Reshaping a small binder on the sheet of a DUF3168 protein

The starting design is a helical minibinder of 92 residues that lays its third and fourth helices across the strands of its target, a bacterial DUF3168 domain-containing protein. All structures and effects described here come from computational prediction, not measurement.

Target sequence: MKIVQDALRPTGIPAFAGAWRPTATQPTAPEQYLVYTTMTREDEHWDDAFQRYRVYVYLNLWSANDPTTAISTVRAAMRQAGFAMLEESDSYSAEARQALVAWTWVFWSEPDNRSEELP

Starting binder sequence: QEEEITYREVAEEIIRRLAARPGGPDGPFDAPAAPFFYSLMSSDDGKPLRPLSRESLEFIREFLQKWDEGEIDSENLVNIIQNIFRRNDRQQ

A model of the two together, with the target as the first chain:
């Protein structure tokens, strides 16, 4: 999704949709990388004419080294792009030998470029 | 009308899907996921019996579909499900 890629671009951390997978030109994973997945939901409003969309971003940082700087950088980039943090957790995957930081972020899309409107 | 769906039932469904995949739960891309879900099913701290909200269950079903289609891998699915559970817990 372009909005997520644009939000994460300032971090300089490679970001992949859904999974990182080896390719002929990139056979090993970066030492730090992001994986994101999105969910969009309609947000019903109290009046029937208004509808807001919620975009959830499930974001995972995988890091072969200390993730502390990357965590701060990702938080700043997502907040700058207008996302609010709903969840953050960190752990370590013994099988991957990597630190993992998992987030849920949300962005509300509102339909409001209209000038003053009347019923 | 469906009965309440619990964390255990989600874990059981995920394990069932892992077992049905080529290579089973021990396949190279799925092996890391099974221990988490087996551990959840065997916990006796009450967590496996917690119900999921309708919103949480809808997200889980869609992520399971994405996983079946290959859009996300098992390691990232585990982390997504854990965050959905954590959010579900806070809403209770």
């Amino acid at each position: 999704m372009k909005i997520v890629q644009d939000a994460l671009r300032p971090t300089g951390i490679p970001a992949f949709a859904g999974a990182w997978r080896p390719t002929a030109t990139q056979p090993t994973a970066p030492e730090q990388y992001l994986v994101y997945t999105t969910m969009t939901r309609e947000d019903e409003h109290w009046d029937d004419a208004f509808q807001r969309y919620r975009v959830y971003v499930y974001l995972n940082l995988w890091s072969a080294n200390d993730p502390t700087t990357a965590i701060s950088t990702v938080r700043a980039a997502m907040r700058q792009a207008g996302f609010a943090m709903l969840e953050e957790s960190d752990s370590y995957s013994a099988e991957a030998r990597q630190a993992l930081v998992a987030w849920t972020w949300v962005f509300w899309s509102e339909p409001d470029n209209r000038s003053e409107e009347l019923p | 009308q469906e009965e309440e769906i619990t964390y255990r039932e989600v874990a059981e469904e995920i394990i069932r899907r892992l077992a049905a995949r080529p290579g089973g739960p021990d396949g190279p891309f799925d092996a890391p996921a099974a221990p988490f879900f087996y551990s959840l099913m065997s916990s006796d701290d009450g967590k496996p019996l917690r119900p999921l909200s309708r919103e949480s269950l809808e997200f889980i079903r869609e992520f399971l579909q994405k996983w079946d289609e290959g859009e996300i891998d098992s390691e990232n699915l585990v982390n997504i499900i854990q965050n959905i559970f954590r959010r579900n817990d806070r809403q209770q």

From helix 3, binder F59 and F63 cover a patch that includes target M39, Y56 and Y58, while binder E55 and E62 pair with target arginines. Helix 4 runs from target W62 past Y58 to E87. The loop between these helices meets target G18, A19 and R21, and helix 2 reaches target E95. Every substitution is made in the binder, and each mutant is built on and compared with the working design, the best one so far.

What happens with E55I+F59W+D73S? Binder E55 forms a salt bridge with target R54 and a hydrogen bond to target Y56, F59 rests on target R41, Y56 and Y58, and D73 touches target A19. Predicted binding is much weaker, and the mutant has no reliable placement. Losing a charge pair while crowding the tyrosines could explain this.

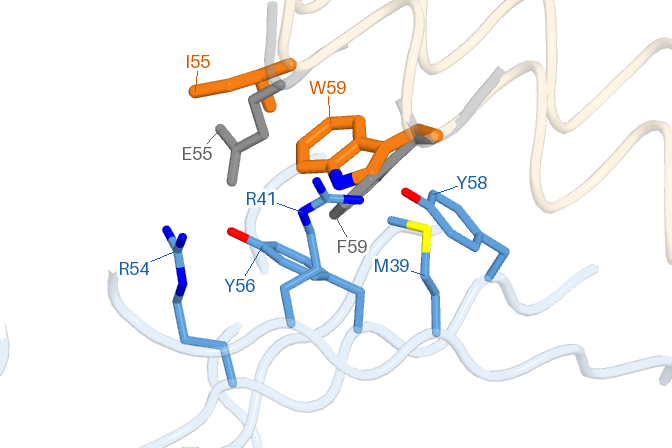
F59W and E55I near target R41, R54, Y56 and Y58, with old side chains gray, new ones orange and target residues blue. The close-ups each come from a single predicted structure, whose polar contacts are dashed; a bond that most other predictions lack is treated as absent in the text.

How does E62Y+N76Q+N79M fare? Binder E62 touches target M39 and pairs with target R41. N76 sits against target V35 and W62, hydrogen bonding to target N60 and W62, and N79 meets target L100. The result is far weaker predicted binding, with no dependable pose. Longer side chains may fit these polar sites poorly.

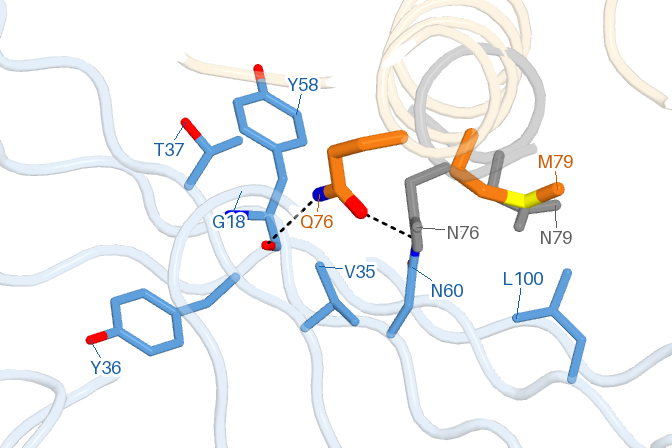
N76Q and N79M beside target V35, N60 and L100.

What about A31H+P32K+I72N? Binder A31 grazes target E95, P32 leans on it, and I72 lies against target G18 and T37. Predicted binding weakens sharply, leaving the new contacts uncertain. One possibility is that asparagine cannot replace isoleucine's nonpolar packing in the loop.

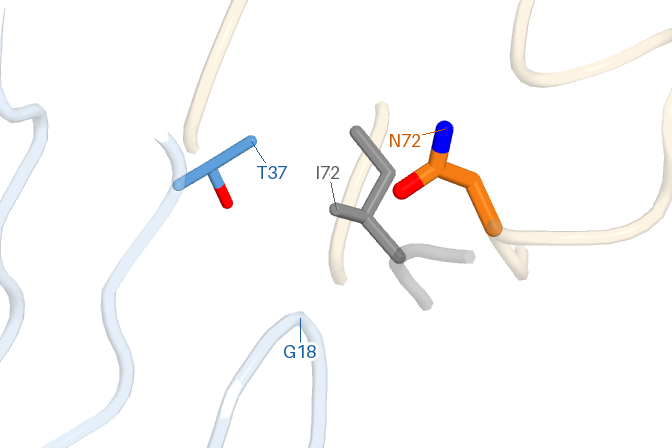
I72N by target G18 and T37, with the mutant laid onto the working design's pose.

What does E58Q+E62N+K66N do? Binder E58 only brushes target R41, E62 forms a salt bridge with it, and K66 lies along target T37 and M39. This mutant is predicted to bind much more weakly and finds no clear position. Neutralizing both glutamates near that arginine may remove a useful attraction.

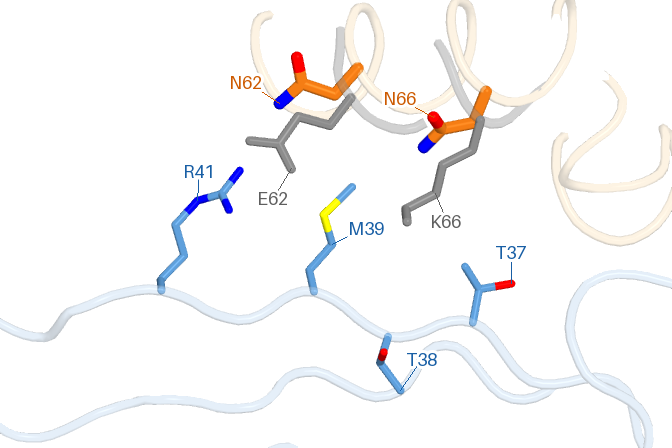
K66N and E62N near target T37, M39 and R41, overlaid on the working design's pose.

How does the interface respond to E58Q+F63K+E71T? Binder F63 covers target T37, M39 and Y58, whereas E58 skims target R41 and E71 skims the target around G18. Predicted binding is far weaker, and the arrangement is unresolved. A charge in place of a ring on this largely nonpolar patch is a plausible cause.

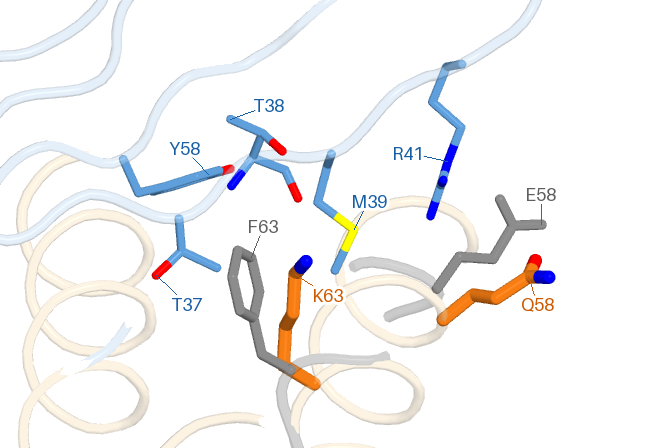
F63K and E58Q with target T37, M39, R41 and Y58, overlaid on the working design's pose.

What follows from E62P+I80W+R86F? Binder E62 contacts target M39 and R41, I80 rests on target Y58, and R86 on target E87. Much weaker binding is predicted, without a trustworthy pose. Proline tends to disrupt helices, and tryptophan may be too large for the isoleucine's space.

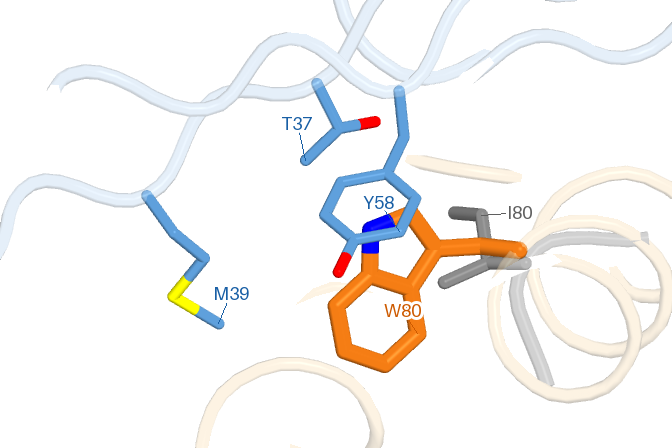
I80W near target T37, M39 and Y58, overlaid on the working design's pose.

And E55M+F63V+I80N? Binder E55 bonds to target R54 and Y56, while F63 and I80 both press on target Y58. Predicted binding becomes far weaker, and no contacts can be assigned reliably. The mutant probably gives up both a salt bridge and nonpolar cover for the tyrosine.

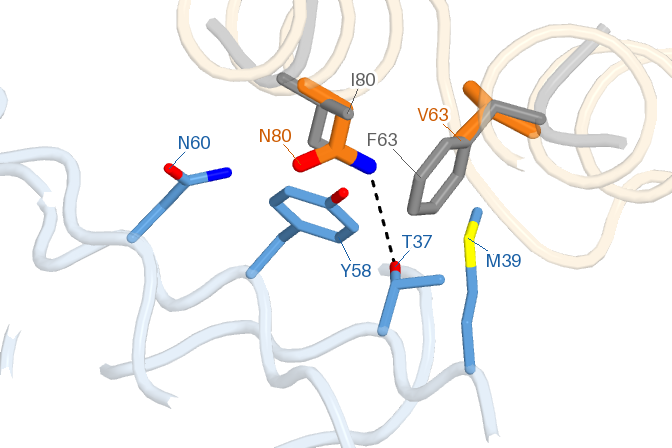
F63V and I80N facing target T37, M39, Y58 and N60.

Where does G70E+N76Y+R90K lead? The backbone of binder G70 hydrogen bonds to target R21, N76 bonds to target N60 and W62, and R90 engages the target's L86 backbone and E87 side chain. It leads to much weaker predicted binding and an uncertain placement. The loop may need glycine's flexibility, or tyrosine may overfill its site.

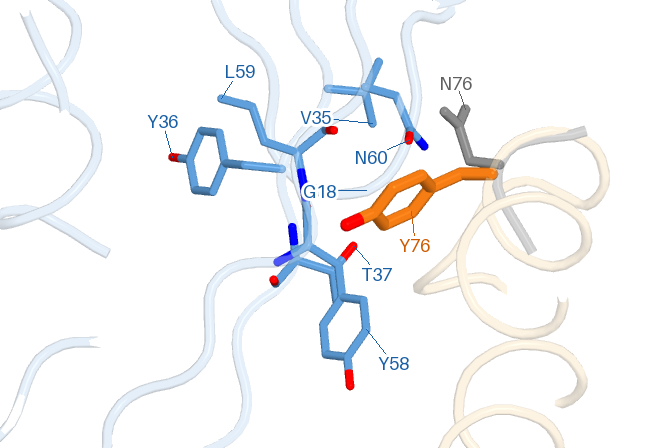
N76Y among target G18, V35, T37 and N60, overlaid on the working design's pose.

What comes of A31R+D73S+N76Q? Binder A31 is just within reach of target E95, D73 touches target A19, and N76 nestles among target V35, N60 and W62. Predicted binding is much weaker, with no settled pose. D73S and N76Q have each appeared in another weakened mutant, which casts suspicion on both without isolating either.

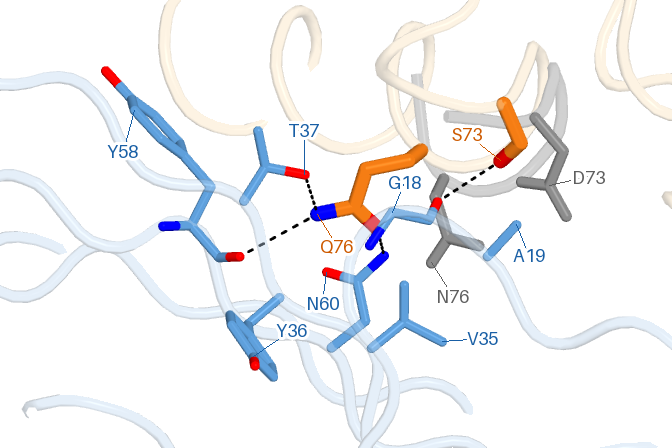
N76Q and D73S near target G18, A19, V35 and N60.

How does E62V+F63M+R90N compare? Binder E62 and R90 form salt bridges with target R41 and E87 respectively, and F63 covers target T37, M39 and Y58. The prediction is far weaker binding, with no reliable geometry. Removing two charge pairs and a rigid ring together may cost too much.

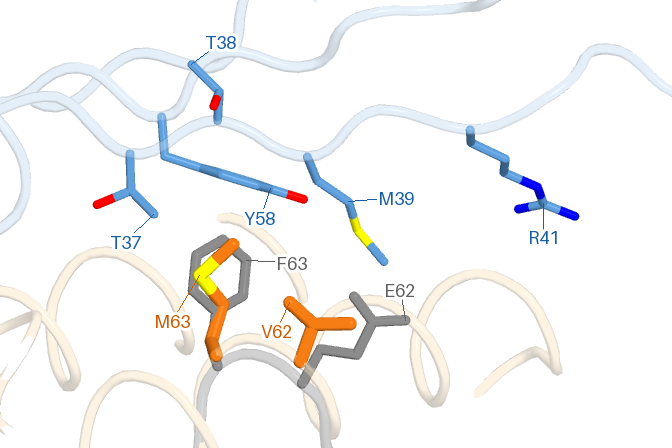
F63M and E62V against target T37, M39, R41 and Y58.

What is the effect of P32I+K66M+R86K? Binder P32 touches target E95, K66 touches target T37 and M39, and R86 touches target E87. Predicted binding weakens greatly, so the starting sequence remains the working design. The pose is too uncertain for contacts to explain why.

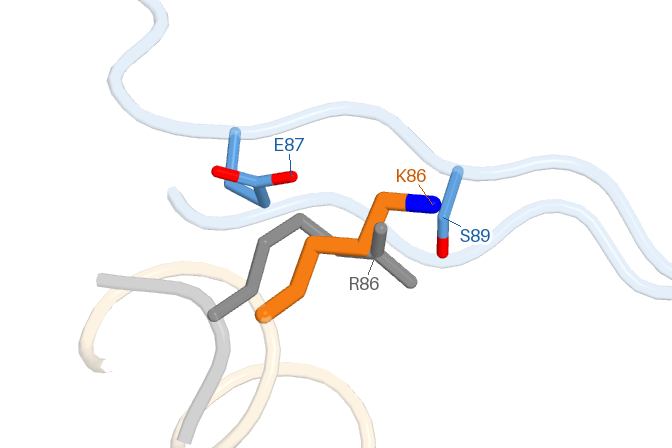
R86K beside target E87 and S89.

What about P35R+N79Q+N83Q? Binder P35 makes no lasting contact, N79 touches target L100, and N83 hydrogen bonds to the backbone of target A102. Predicted binding is much stronger, and all three substitutions enter the working design.

Binder R35 now forms a salt bridge with target E95, and Q79 reaches target N60 as well as L100. Q83 keeps the backbone bond, lies against target Y58, A102 and W103, and adds hydrogen bonds to target S89 and T104, although binder K66 loses its packing on target T37. Glutamine carries the same amide as asparagine one carbon farther out. That reach and the new charge pair probably both help, but their shares cannot be separated.

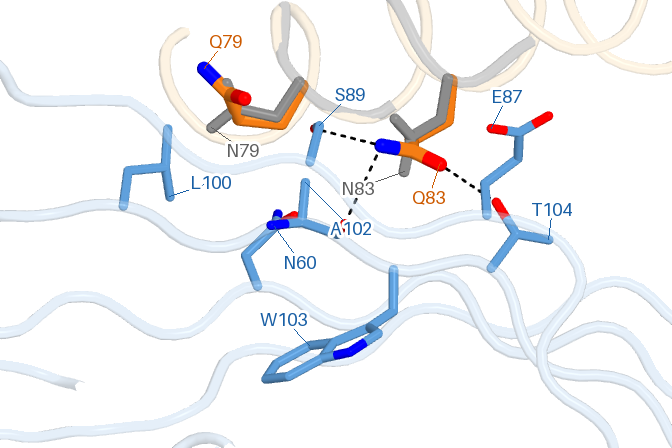
N83Q and N79Q with target N60, S89, L100, A102, W103 and T104.

How does Y7E+K66M+R86L fare on this background? Binder Y7 has no steady partner on the target, K66 only grazes target T37 and T38, and R86 now hydrogen bonds to target S89. Predicted binding is weaker. Binder L86 touches target E87 instead, M66 stays marginal, and Q83 gains a bond to the backbone of target T104. Binder E7 makes no steady contact, so any harm it does may come through the binder's fold; the contacts leave the cause open.

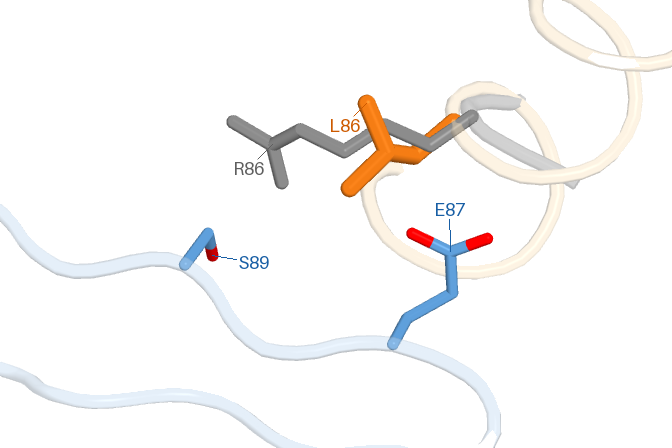
R86L next to target E87 and S89.

What happens with E58Y+N76T+R86M? Binder E58 brushes target R41, N76 meets target V35, N60 and W62, and R86 bonds to target S89. Predicted binding is about the same, and the working design is kept. The new tyrosine rests on target R41, T76 bonds to the backbone of target G18, and M86 touches target E87 and S89. Binder Q83 adds a bond to the target's T104 backbone, while binder E62 loses its salt bridge. Gains and losses may cancel, and compact threonine may fit where glutamine and tyrosine do not.

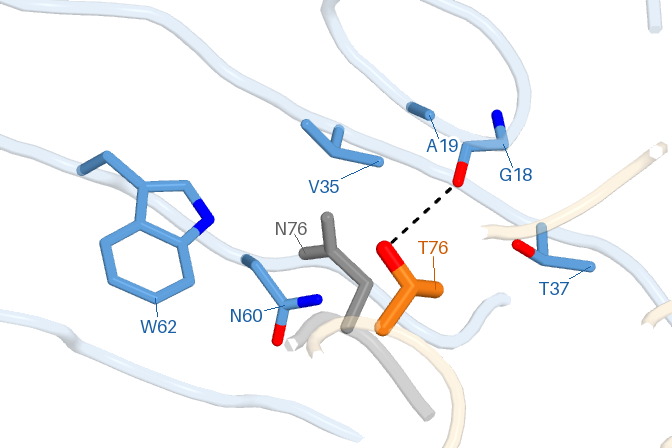
N76T among target G18, V35, T37, N60 and W62.

What does I80L+R86M+R90K do? Binder I80 sits on target T37 and Y58, R86 bonds to target S89, and R90 pairs with target E87. Far weaker binding is predicted, and the mutant cannot be placed reliably. Mutants carrying tryptophan, asparagine or leucine at binder position 80 all fare badly, suggesting that isoleucine's shape matters, though none tests this alone.

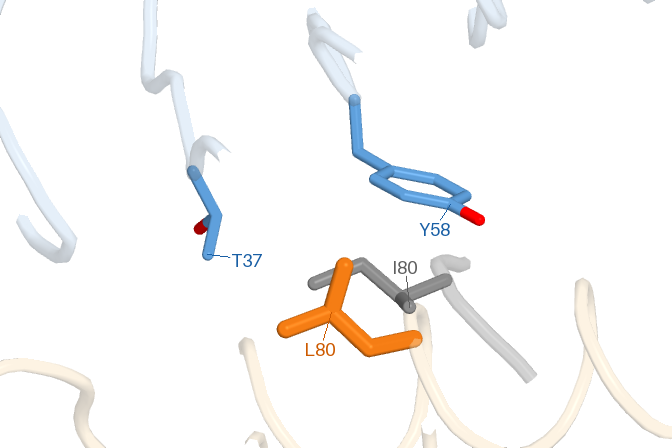
I80L over target T37 and Y58.

And F59M+R86L+R90K? Binder F59 lies on target M39, R41 and Y56, while R86 and R90 hold target S89 and E87 respectively. Predicted binding is stronger, and this mutant becomes the working design. Binder M59 keeps the ring's partners and also reaches target Y58, K90 keeps the salt bridge with target E87 while packing against it, and L86 hardly touches the target.

Elsewhere, binder E55 gains a hydrogen bond to target Y56, E58 a salt bridge with target R41, and Q83 a bond to the target's T104 backbone, while D73 loses a backbone bond with target G18. Flexible methionine may let helix 3 settle more closely. It is the likeliest contributor, since R86L and R90K also occur in weakened mutants, but it is not isolated.

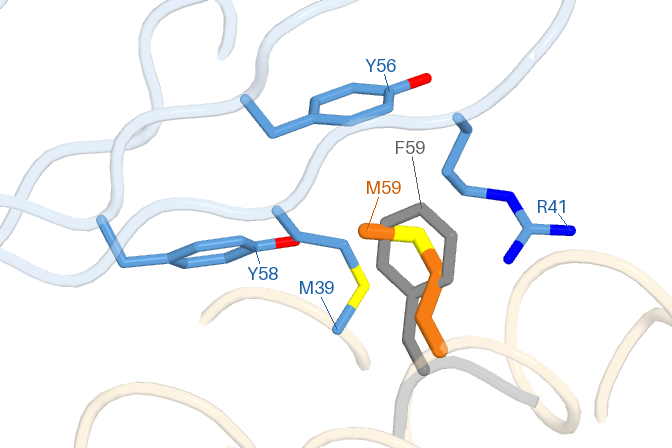
F59M against target M39, R41, Y56 and Y58.

What follows from R8Q+P28L+F36Q? None of these binder residues, in helix 1, a loop and helix 2 respectively, touches the target consistently. Predicted binding is much weaker. Their replacements make no steady contact either, but binder R35 loses its salt bridge with target E95. An indirect effect on the fold or on the position of helix 2 seems likely.

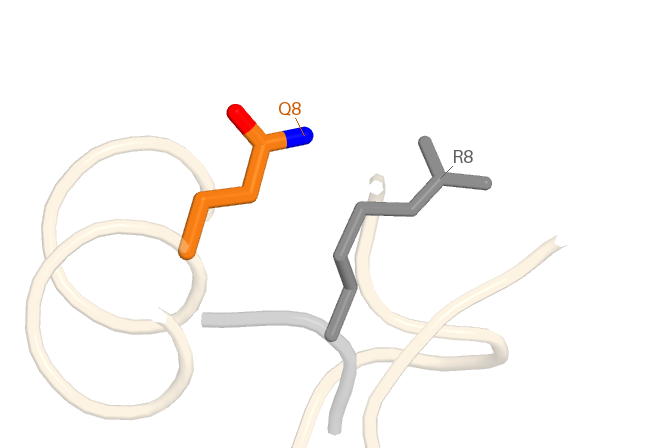
R8Q, with the old binder laid onto the new pose and no target residue close enough to draw.

How does P32I+F36Q+S74A compare? Binder P32 now just grazes target E95, and F36 and S74 have no stable target contacts. The mutant's predicted binding is far weaker. Binder I32 rests on target E95, and the other two still lack partners. These contacts do not explain the drop, but F36Q is shared with the previous mutant.

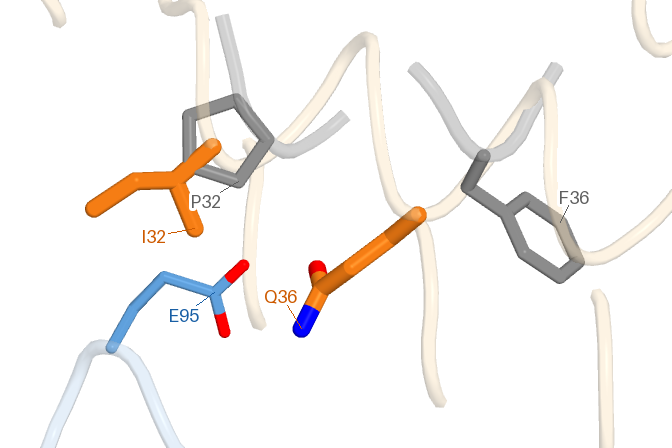
P32I and F36Q shown with target E95.

What comes of P32I+F36Q+R87I? Binder P32 skims target E95, F36 has no steady contact, and R87 lies on target L86 and E87. Predicted binding again weakens greatly. Binder I32 touches target E95, and I87 keeps the arginine's partners and adds target T104, while binder M59 slips off target Y58. F36Q is common to all three of these losses, so the phenylalanine may support the binder's own structure, although it never changes alone.

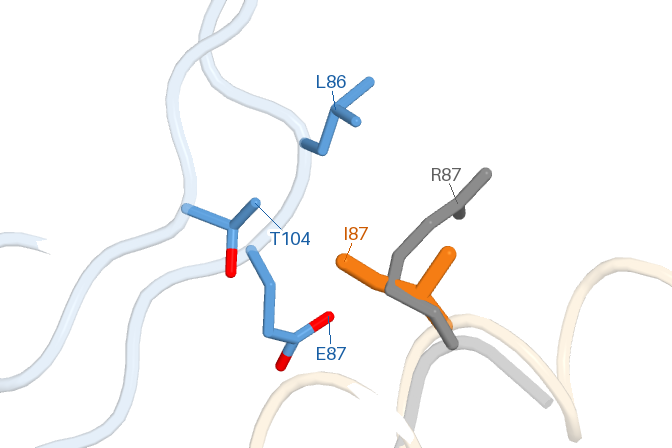
R87I near target L86, E87 and T104.

The best design overall carries P35R+F59M+N79Q+N83Q+R86L+R90K. Its predicted binding is much stronger than that of the starting design, and its interface is modelled with confidence.

Final binder sequence: QEEEITYREVAEEIIRRLAARPGGPDGPFDAPAARFFYSLMSSDDGKPLRPLSRESLEMIREFLQKWDEGEIDSENLVQIIQQIFLRNDKQQ

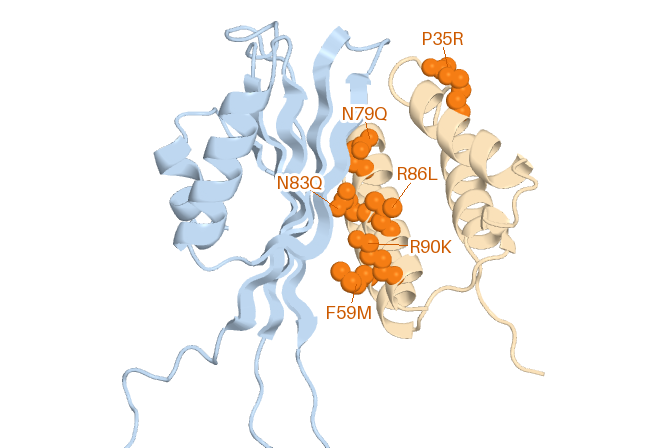
The whole final complex, with the target pale blue, the binder pale orange and side chains that differ from the start as orange spheres.

The predictions favor a binder that covers the target's T37, M39, Y56 and Y58 patch with well-fitted nonpolar side chains: methionine at binder position 59, phenylalanine at 63, and isoleucine at 72, 80 and 84. Beside that patch they favor polar groups of suitable length. Glutamines at binder positions 79 and 83 reach target N60 and the area around target S89 and T104, while position 76 suits a compact residue such as asparagine or perhaps threonine.

Around the rim, the favored charges complement the target's. Binder E55 faces target R54, binder E58 and E62 face target R41, binder R35 faces target E95, and binder K90 faces target E87. Because the substitutions come in groups, advice on any single position is an inference. With that caution, the predictions favor leaving binder F63 and I80 alone, avoiding long or bulky residues at 76, preserving the acidic side of helix 3, and keeping binder F36 even though it makes no steady contact with the target.